The binder covers a largely helical surface of the plasmid stabilization system protein ParE from Chryseobacterium. Leucine, methionine, valine and tyrosine side chains lie there among lysines and other polar residues, and a strand contributes a tryptophan.

Target sequence: MKKVVWSVKAQKNYRDNLLYLKEFWTKKEIKKFMKAVDTAVVNISQNPYIGSAYEENIHYRKYLIVEQIYLYYRLTEKDEILLASFWNNYQNPEKLKKFLP

Starting design, a 65-residue minibinder: QKFLVSPAAQRRFINRLKRAVKRLGNDDDEFVEFVARFFFPNFPEMSKQELRDFFDFLVEILKPN

All structures and effects on binding described here are inferred by computation, and none is measured. Each design is made from, and compared with, the best design so far, which is initially the starting design. Target residues are labelled as such, and all other residues and all edits belong to the binder.

## Design 1

The edit p.Phe34Gln gives a predicted loss. Phe34, in helix 2, rests against target Lys31, Met34 and Lys35. The variant cannot be placed reliably on the target, but polar glutamine is probably a poor substitute for a ring that covers methionine and the hydrocarbon stems of lysines.

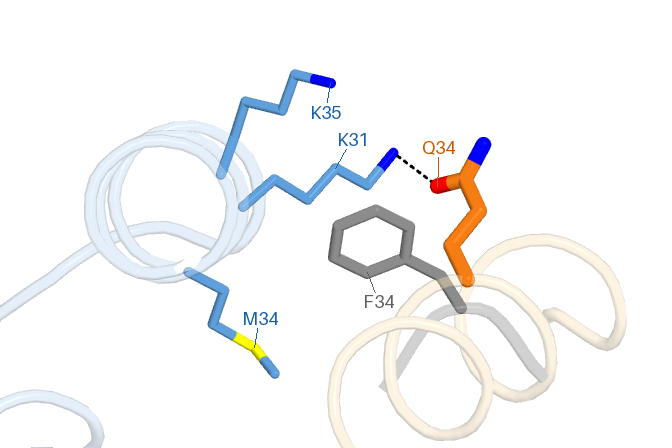
The p.Phe34Gln edit beside target Lys31, Met34 and Lys35, with the old side chain gray, the new one orange and target residues blue. Throughout, dashed lines are the polar contacts of just the one model drawn; a bond that most other predictions lack is treated as absent in the text.

## Design 2

A predicted loss follows from p.Asp28Lys. The loop residue Asp28 forms a salt bridge with target Lys27. Reversing its charge would be expected to turn attraction into repulsion, although the variant's modelled position is too uncertain to confirm this.

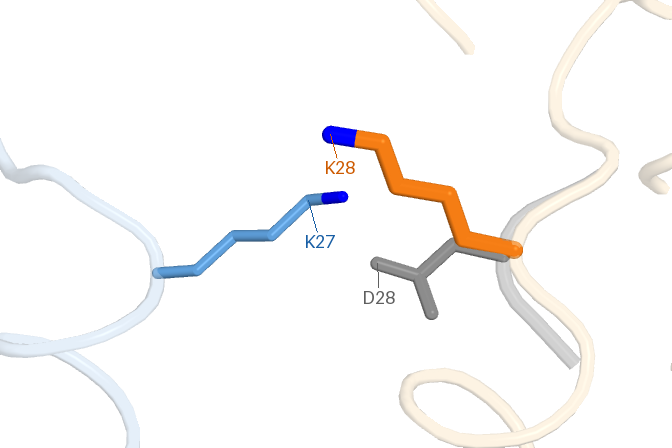
The p.Asp28Lys edit near target Lys27, overlaid on the earlier design's pose.

## Design 3

Together, p.Asp28Leu and p.Glu60Pro produce a large predicted loss. Leucine cannot keep the salt bridge to target Lys27. Glu60 only grazes target Leu19 and Lys22, but it lies in helix 3, which proline could distort because it lacks a backbone amide hydrogen. No dependable complex emerges, and the two effects cannot be separated.

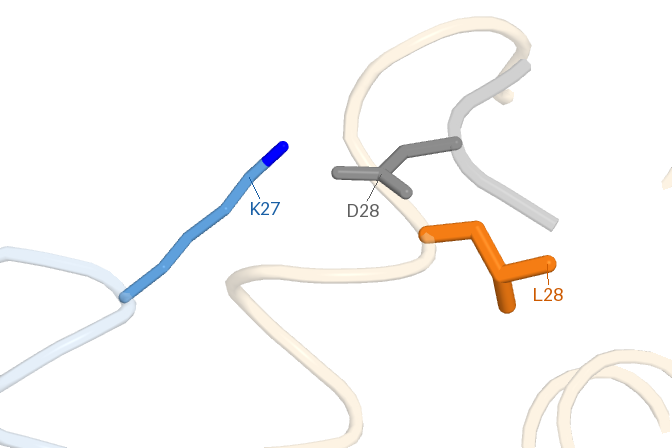
The p.Asp28Leu edit near target Lys27, overlaid on the earlier design's pose.

## Design 4

With p.Asn65Glu, the result is a predicted loss. The terminal Asn65 hydrogen-bonds to target Lys22, including its backbone. The new contacts are uncertain, but a glutamate side chain cannot donate hydrogen bonds as the amide does, and it may be repelled by target Glu23.

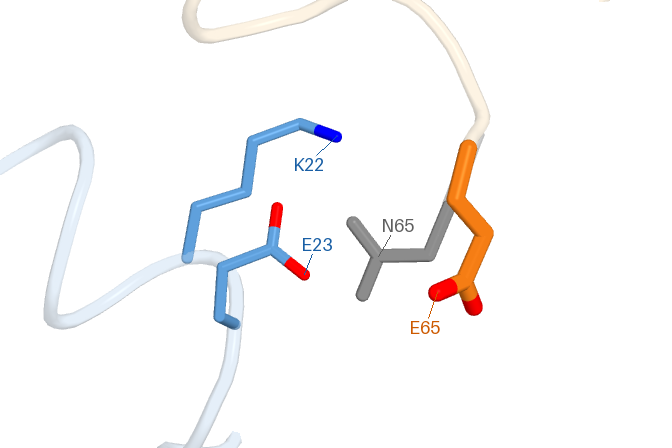
The p.Asn65Glu edit with target Lys22 and Glu23.

## Design 5

The edit p.Asp28Tyr leads to a predicted loss. Tyrosine has no negative charge to pair with target Lys27, and its placement is unresolved. Basic, aliphatic and aromatic replacements all accompany losses, which suggests that the charge of Asp28 matters.

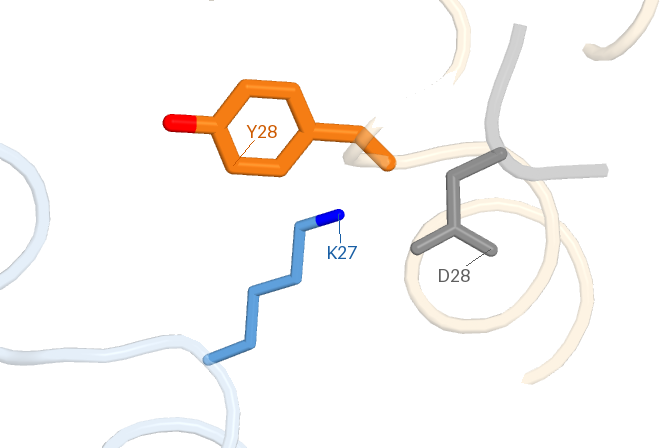
The p.Asp28Tyr edit near target Lys27, overlaid on the earlier design's pose.

## Design 6

Introducing p.Phe43Ser brings a predicted loss. From the loop after helix 2, Phe43 lies against target Trp6 and Gln11. Serine is probably too small and polar to cover this patch, though the variant yields no trustworthy arrangement to inspect.

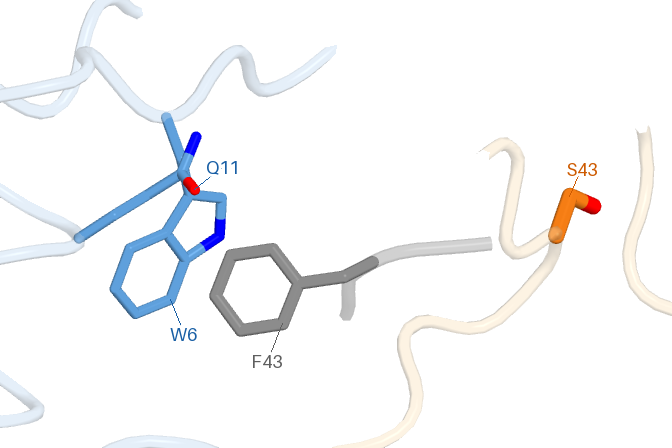
The p.Phe43Ser edit near target Trp6 and Gln11, overlaid on the earlier design's pose.

## Design 7

The pair p.Phe38Leu and p.Phe57Trp gives a predicted loss. Phe38 in helix 2 contacts target Tyr14, Met34, Val37 and Asp38, while Phe57 in helix 3 meets target Arg15, Leu18 and Leu19. Leucine may underfill the first site, or tryptophan may crowd the second. Neither edit is tested alone, and the bound geometry is uncertain.

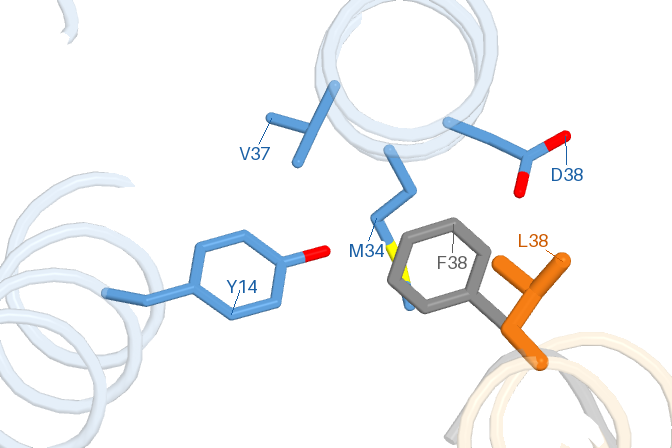
The p.Phe38Leu edit among target Tyr14, Met34, Val37 and Asp38, overlaid on the earlier design's pose.

## Design 8

The pair p.Phe31Tyr and p.Phe38Trp gives a large predicted gain. In helix 2, Tyr31 lies against target Lys27 and Lys31, just as phenylalanine does. Trp38 keeps the contacts with target Tyr14, Met34, Val37 and Asp38 and extends to target Trp6. It also hydrogen-bonds to target Asp38 and the backbone of target Met34.

The larger indole ring, with its NH donor, plausibly suits a site that mixes nonpolar surface with oxygen acceptors, but neither edit can be credited alone. Both are carried forward in the best design so far.

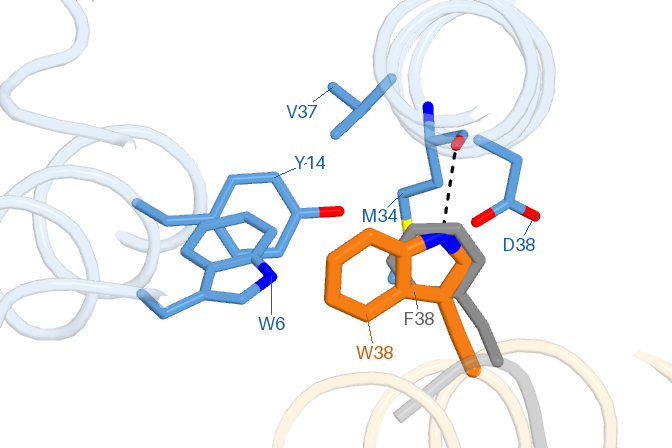
The p.Phe38Trp edit among target Trp6, Tyr14, Met34, Val37 and Asp38.

## Design 9

A large predicted loss accompanies p.Val35Lys. Val35 in helix 2 touches target Met34, as do Phe34, Trp38 and Phe39. The variant has no reliable bound model, but lysine would probably force a long, charged side chain into this nonpolar cluster.

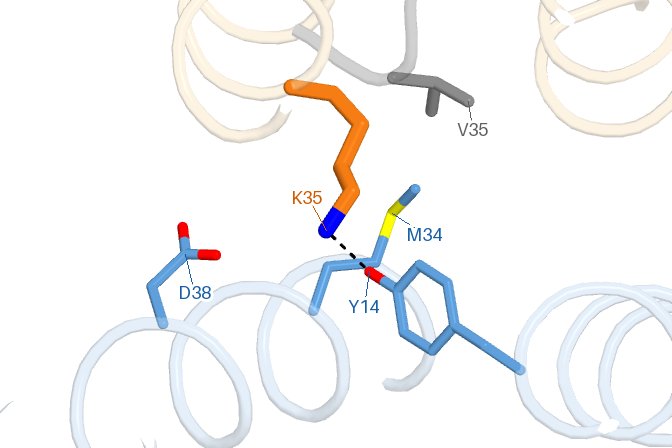
The p.Val35Lys edit with target Tyr14, Met34 and Asp38.

## Design 10

For p.Phe43Thr, the outcome is a large predicted loss. The ring that meets target Trp6 and Gln11 is removed, and the new contacts cannot be assigned. Like serine, threonine is small and polar and seems unable to replace the aromatic surface.

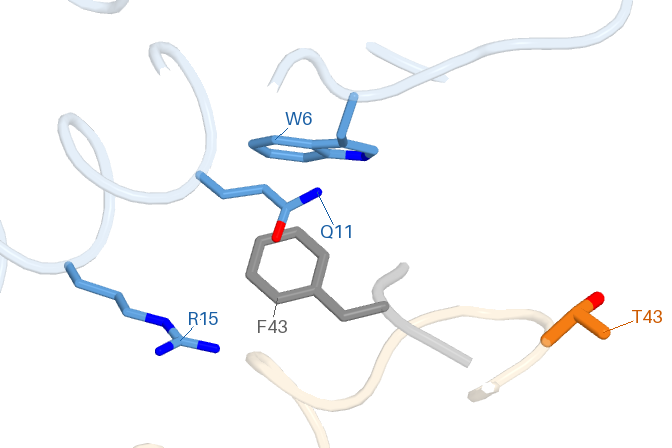
The p.Phe43Thr edit near target Trp6, Gln11 and Arg15, overlaid on the earlier design's pose.

## Design 11

The edit p.Phe39Leu results in a large predicted loss. At this helix 2 position, leucine retains phenylalanine's contacts with target Tyr14, Leu18 and Met34, yet Trp38 and Phe43 both lose touch with target Trp6. The Phe39 ring may therefore help hold its neighbours against the target.

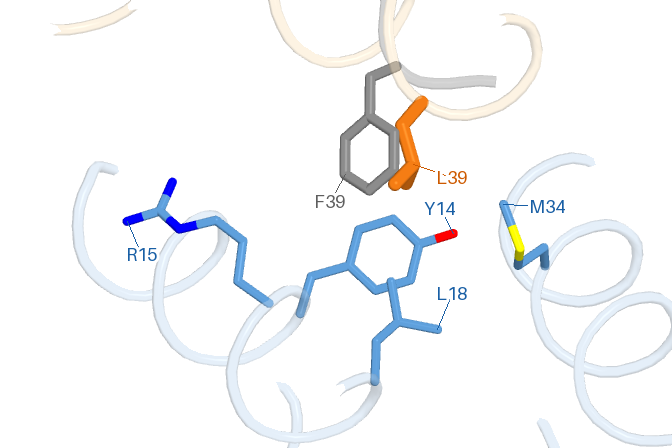
The p.Phe39Leu edit with target Tyr14, Arg15, Leu18 and Met34.

## Design 12

At the same position, p.Phe39Met gives a predicted loss. Methionine still reaches target Tyr14 and Met34 but misses target Leu18, and Trp38 again separates from target Trp6. A flexible chain apparently replaces the flat ring only in part.

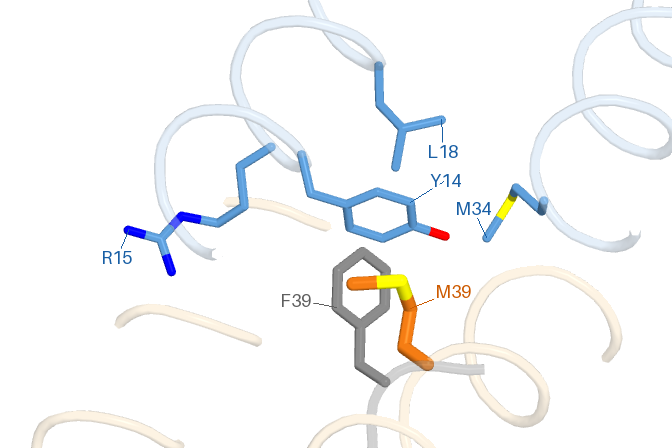
The p.Phe39Met edit with target Tyr14, Arg15, Leu18 and Met34.

## Design 13

The design carrying p.Lys63Tyr shows a predicted loss. This loop position hydrogen-bonds to target Lys22 through its own backbone with either side chain, and Glu60 gains a contact with target Leu19. These contacts do not explain the outcome.

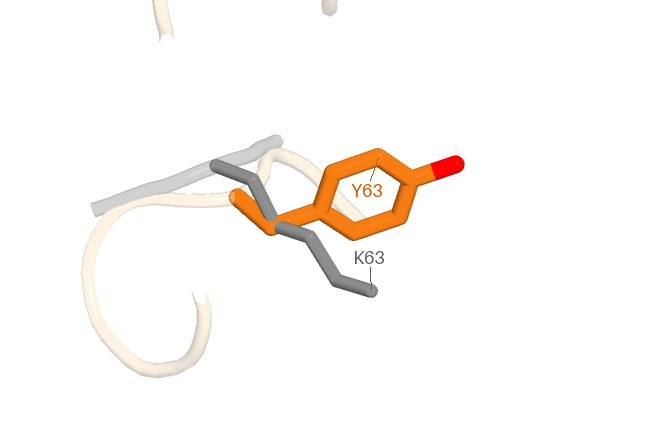
The p.Lys63Tyr edit, with no target residue close enough to draw.

## Design 14

With p.Ile61Leu, the result is a predicted gain. Ile61 in helix 3 sits against target Leu18 and Leu19, and leucine keeps both while also reaching target Lys22. Branching farther from the backbone may fit this surface better, and leucine generally favors helices. Although Phe39 loses its contact with target Leu18, the edit joins the best design so far.

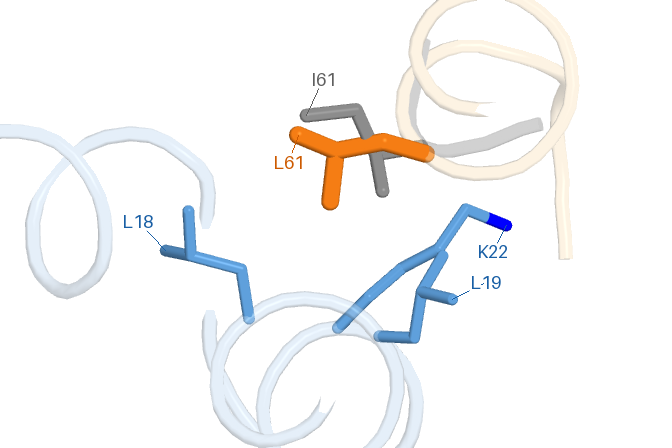
The p.Ile61Leu edit with target Leu18, Leu19 and Lys22.

## Design 15

A predicted gain follows from p.Pro41Lys. Pro41 in helix 2 has no persistent contact with the target, whereas lysine forms a salt bridge with target Asp38. In addition, Asn42 gains a hydrogen bond to that aspartate, and Phe39 now meets target Arg15 and Leu18. Both the charge pairing and the removal of proline from a helix may contribute. The edit is carried forward.

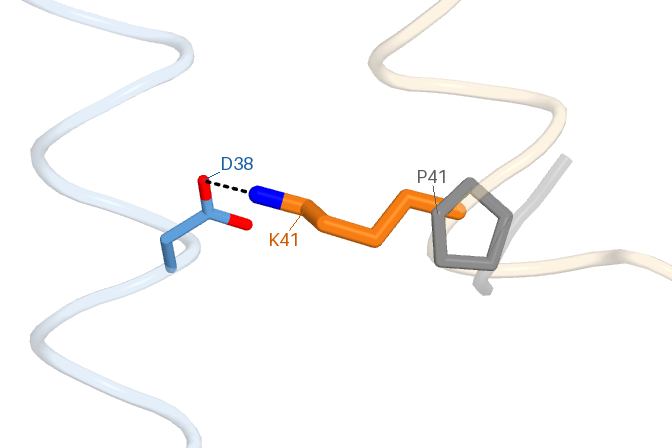
The p.Pro41Lys edit with target Asp38.

## Design 16

The edit p.Ala8Glu is predicted to be about neutral. Neither residue at this helix 1 position engages the target consistently, which probably explains the tolerance. The best design so far keeps Ala8.

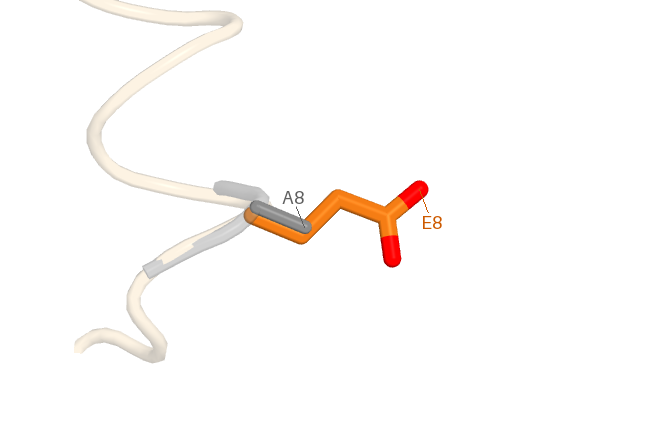
The p.Ala8Glu edit, with no target residue close enough to draw.

## Design 17

Introducing p.Phe43Ala brings a predicted loss. Alanine gives up the contacts with target Trp6 and Gln11 and makes no lasting new ones. Since it is nonpolar, the likeliest cause shared with the serine and threonine losses is the missing ring.

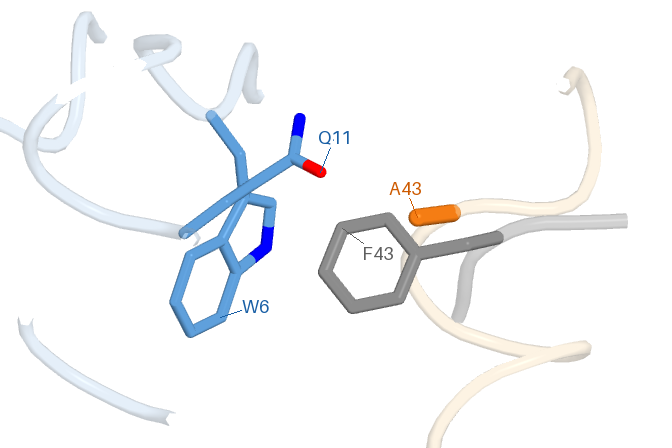
The p.Phe43Ala edit with target Trp6 and Gln11.

## Design 18

Combining p.Phe39Tyr and p.Asn65Asp produces a predicted loss. Tyr39 stays against target Tyr14, Leu18 and Met34 but loses target Arg15. Asp65 trades asparagine's hydrogen bonds and packing with target Lys22 for a salt bridge, which brings its charge close to the similarly charged target Glu23. Either edit, or both, could be responsible.

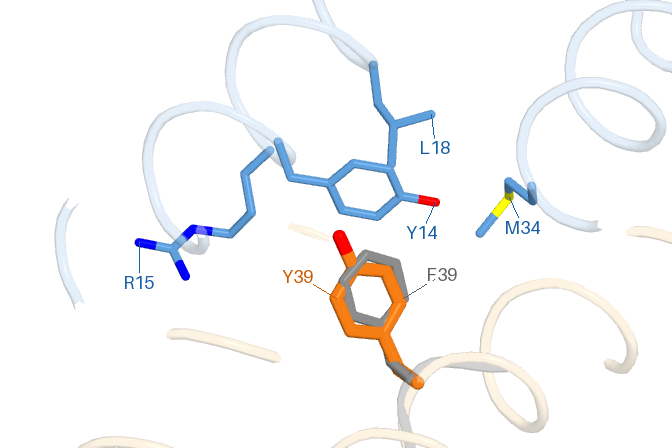
The p.Phe39Tyr edit with target Tyr14, Arg15, Leu18 and Met34.

## The best design overall

Design 15 ranks highest, carrying p.Phe31Tyr, p.Phe38Trp, p.Pro41Lys and p.Ile61Leu. It shows a large predicted gain over the starting design, and its interface is modelled with confidence.

Final sequence: QKFLVSPAAQRRFINRLKRAVKRLGNDDDEYVEFVARWFFKNFPEMSKQELRDFFDFLVELLKPN

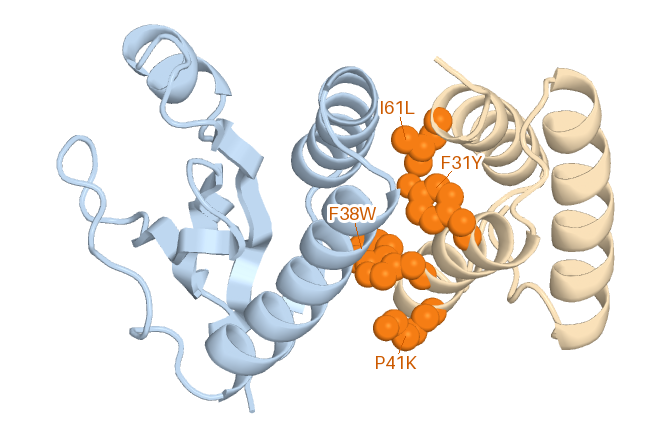
The whole final complex, with the target pale blue, the binder pale orange and side chains that differ from the start as orange spheres.

## What the predictions favor

The predictions favor an aromatic and nonpolar face on helix 2, with Phe34, Val35, Trp38 and Phe39 gathered around target Met34. Tryptophan at position 38 adds reach and hydrogen bonds, although its predicted benefit is seen only together with Tyr31. Phe43 covers target Trp6 and Gln11. In helix 3, Phe57 and Leu61 cover the stretch from target Arg15 to Lys22, with leucine preferred to isoleucine at position 61.

Around this core, the favored polar residues complement the target: Asp28 pairs with target Lys27, Lys41 and Asn42 with target Asp38, and the neutral Asn65 with target Lys22.

The predictions argue against small residues at position 43, leucine or methionine at 39, glutamine at 34, lysine at 35, tyrosine at 63 and removal of the charge at 28. An acidic residue at 65, near target Glu23, is also disfavored. Leu38, Tyr39, Trp57 and Pro60 warrant caution, though each appears only in a paired edit.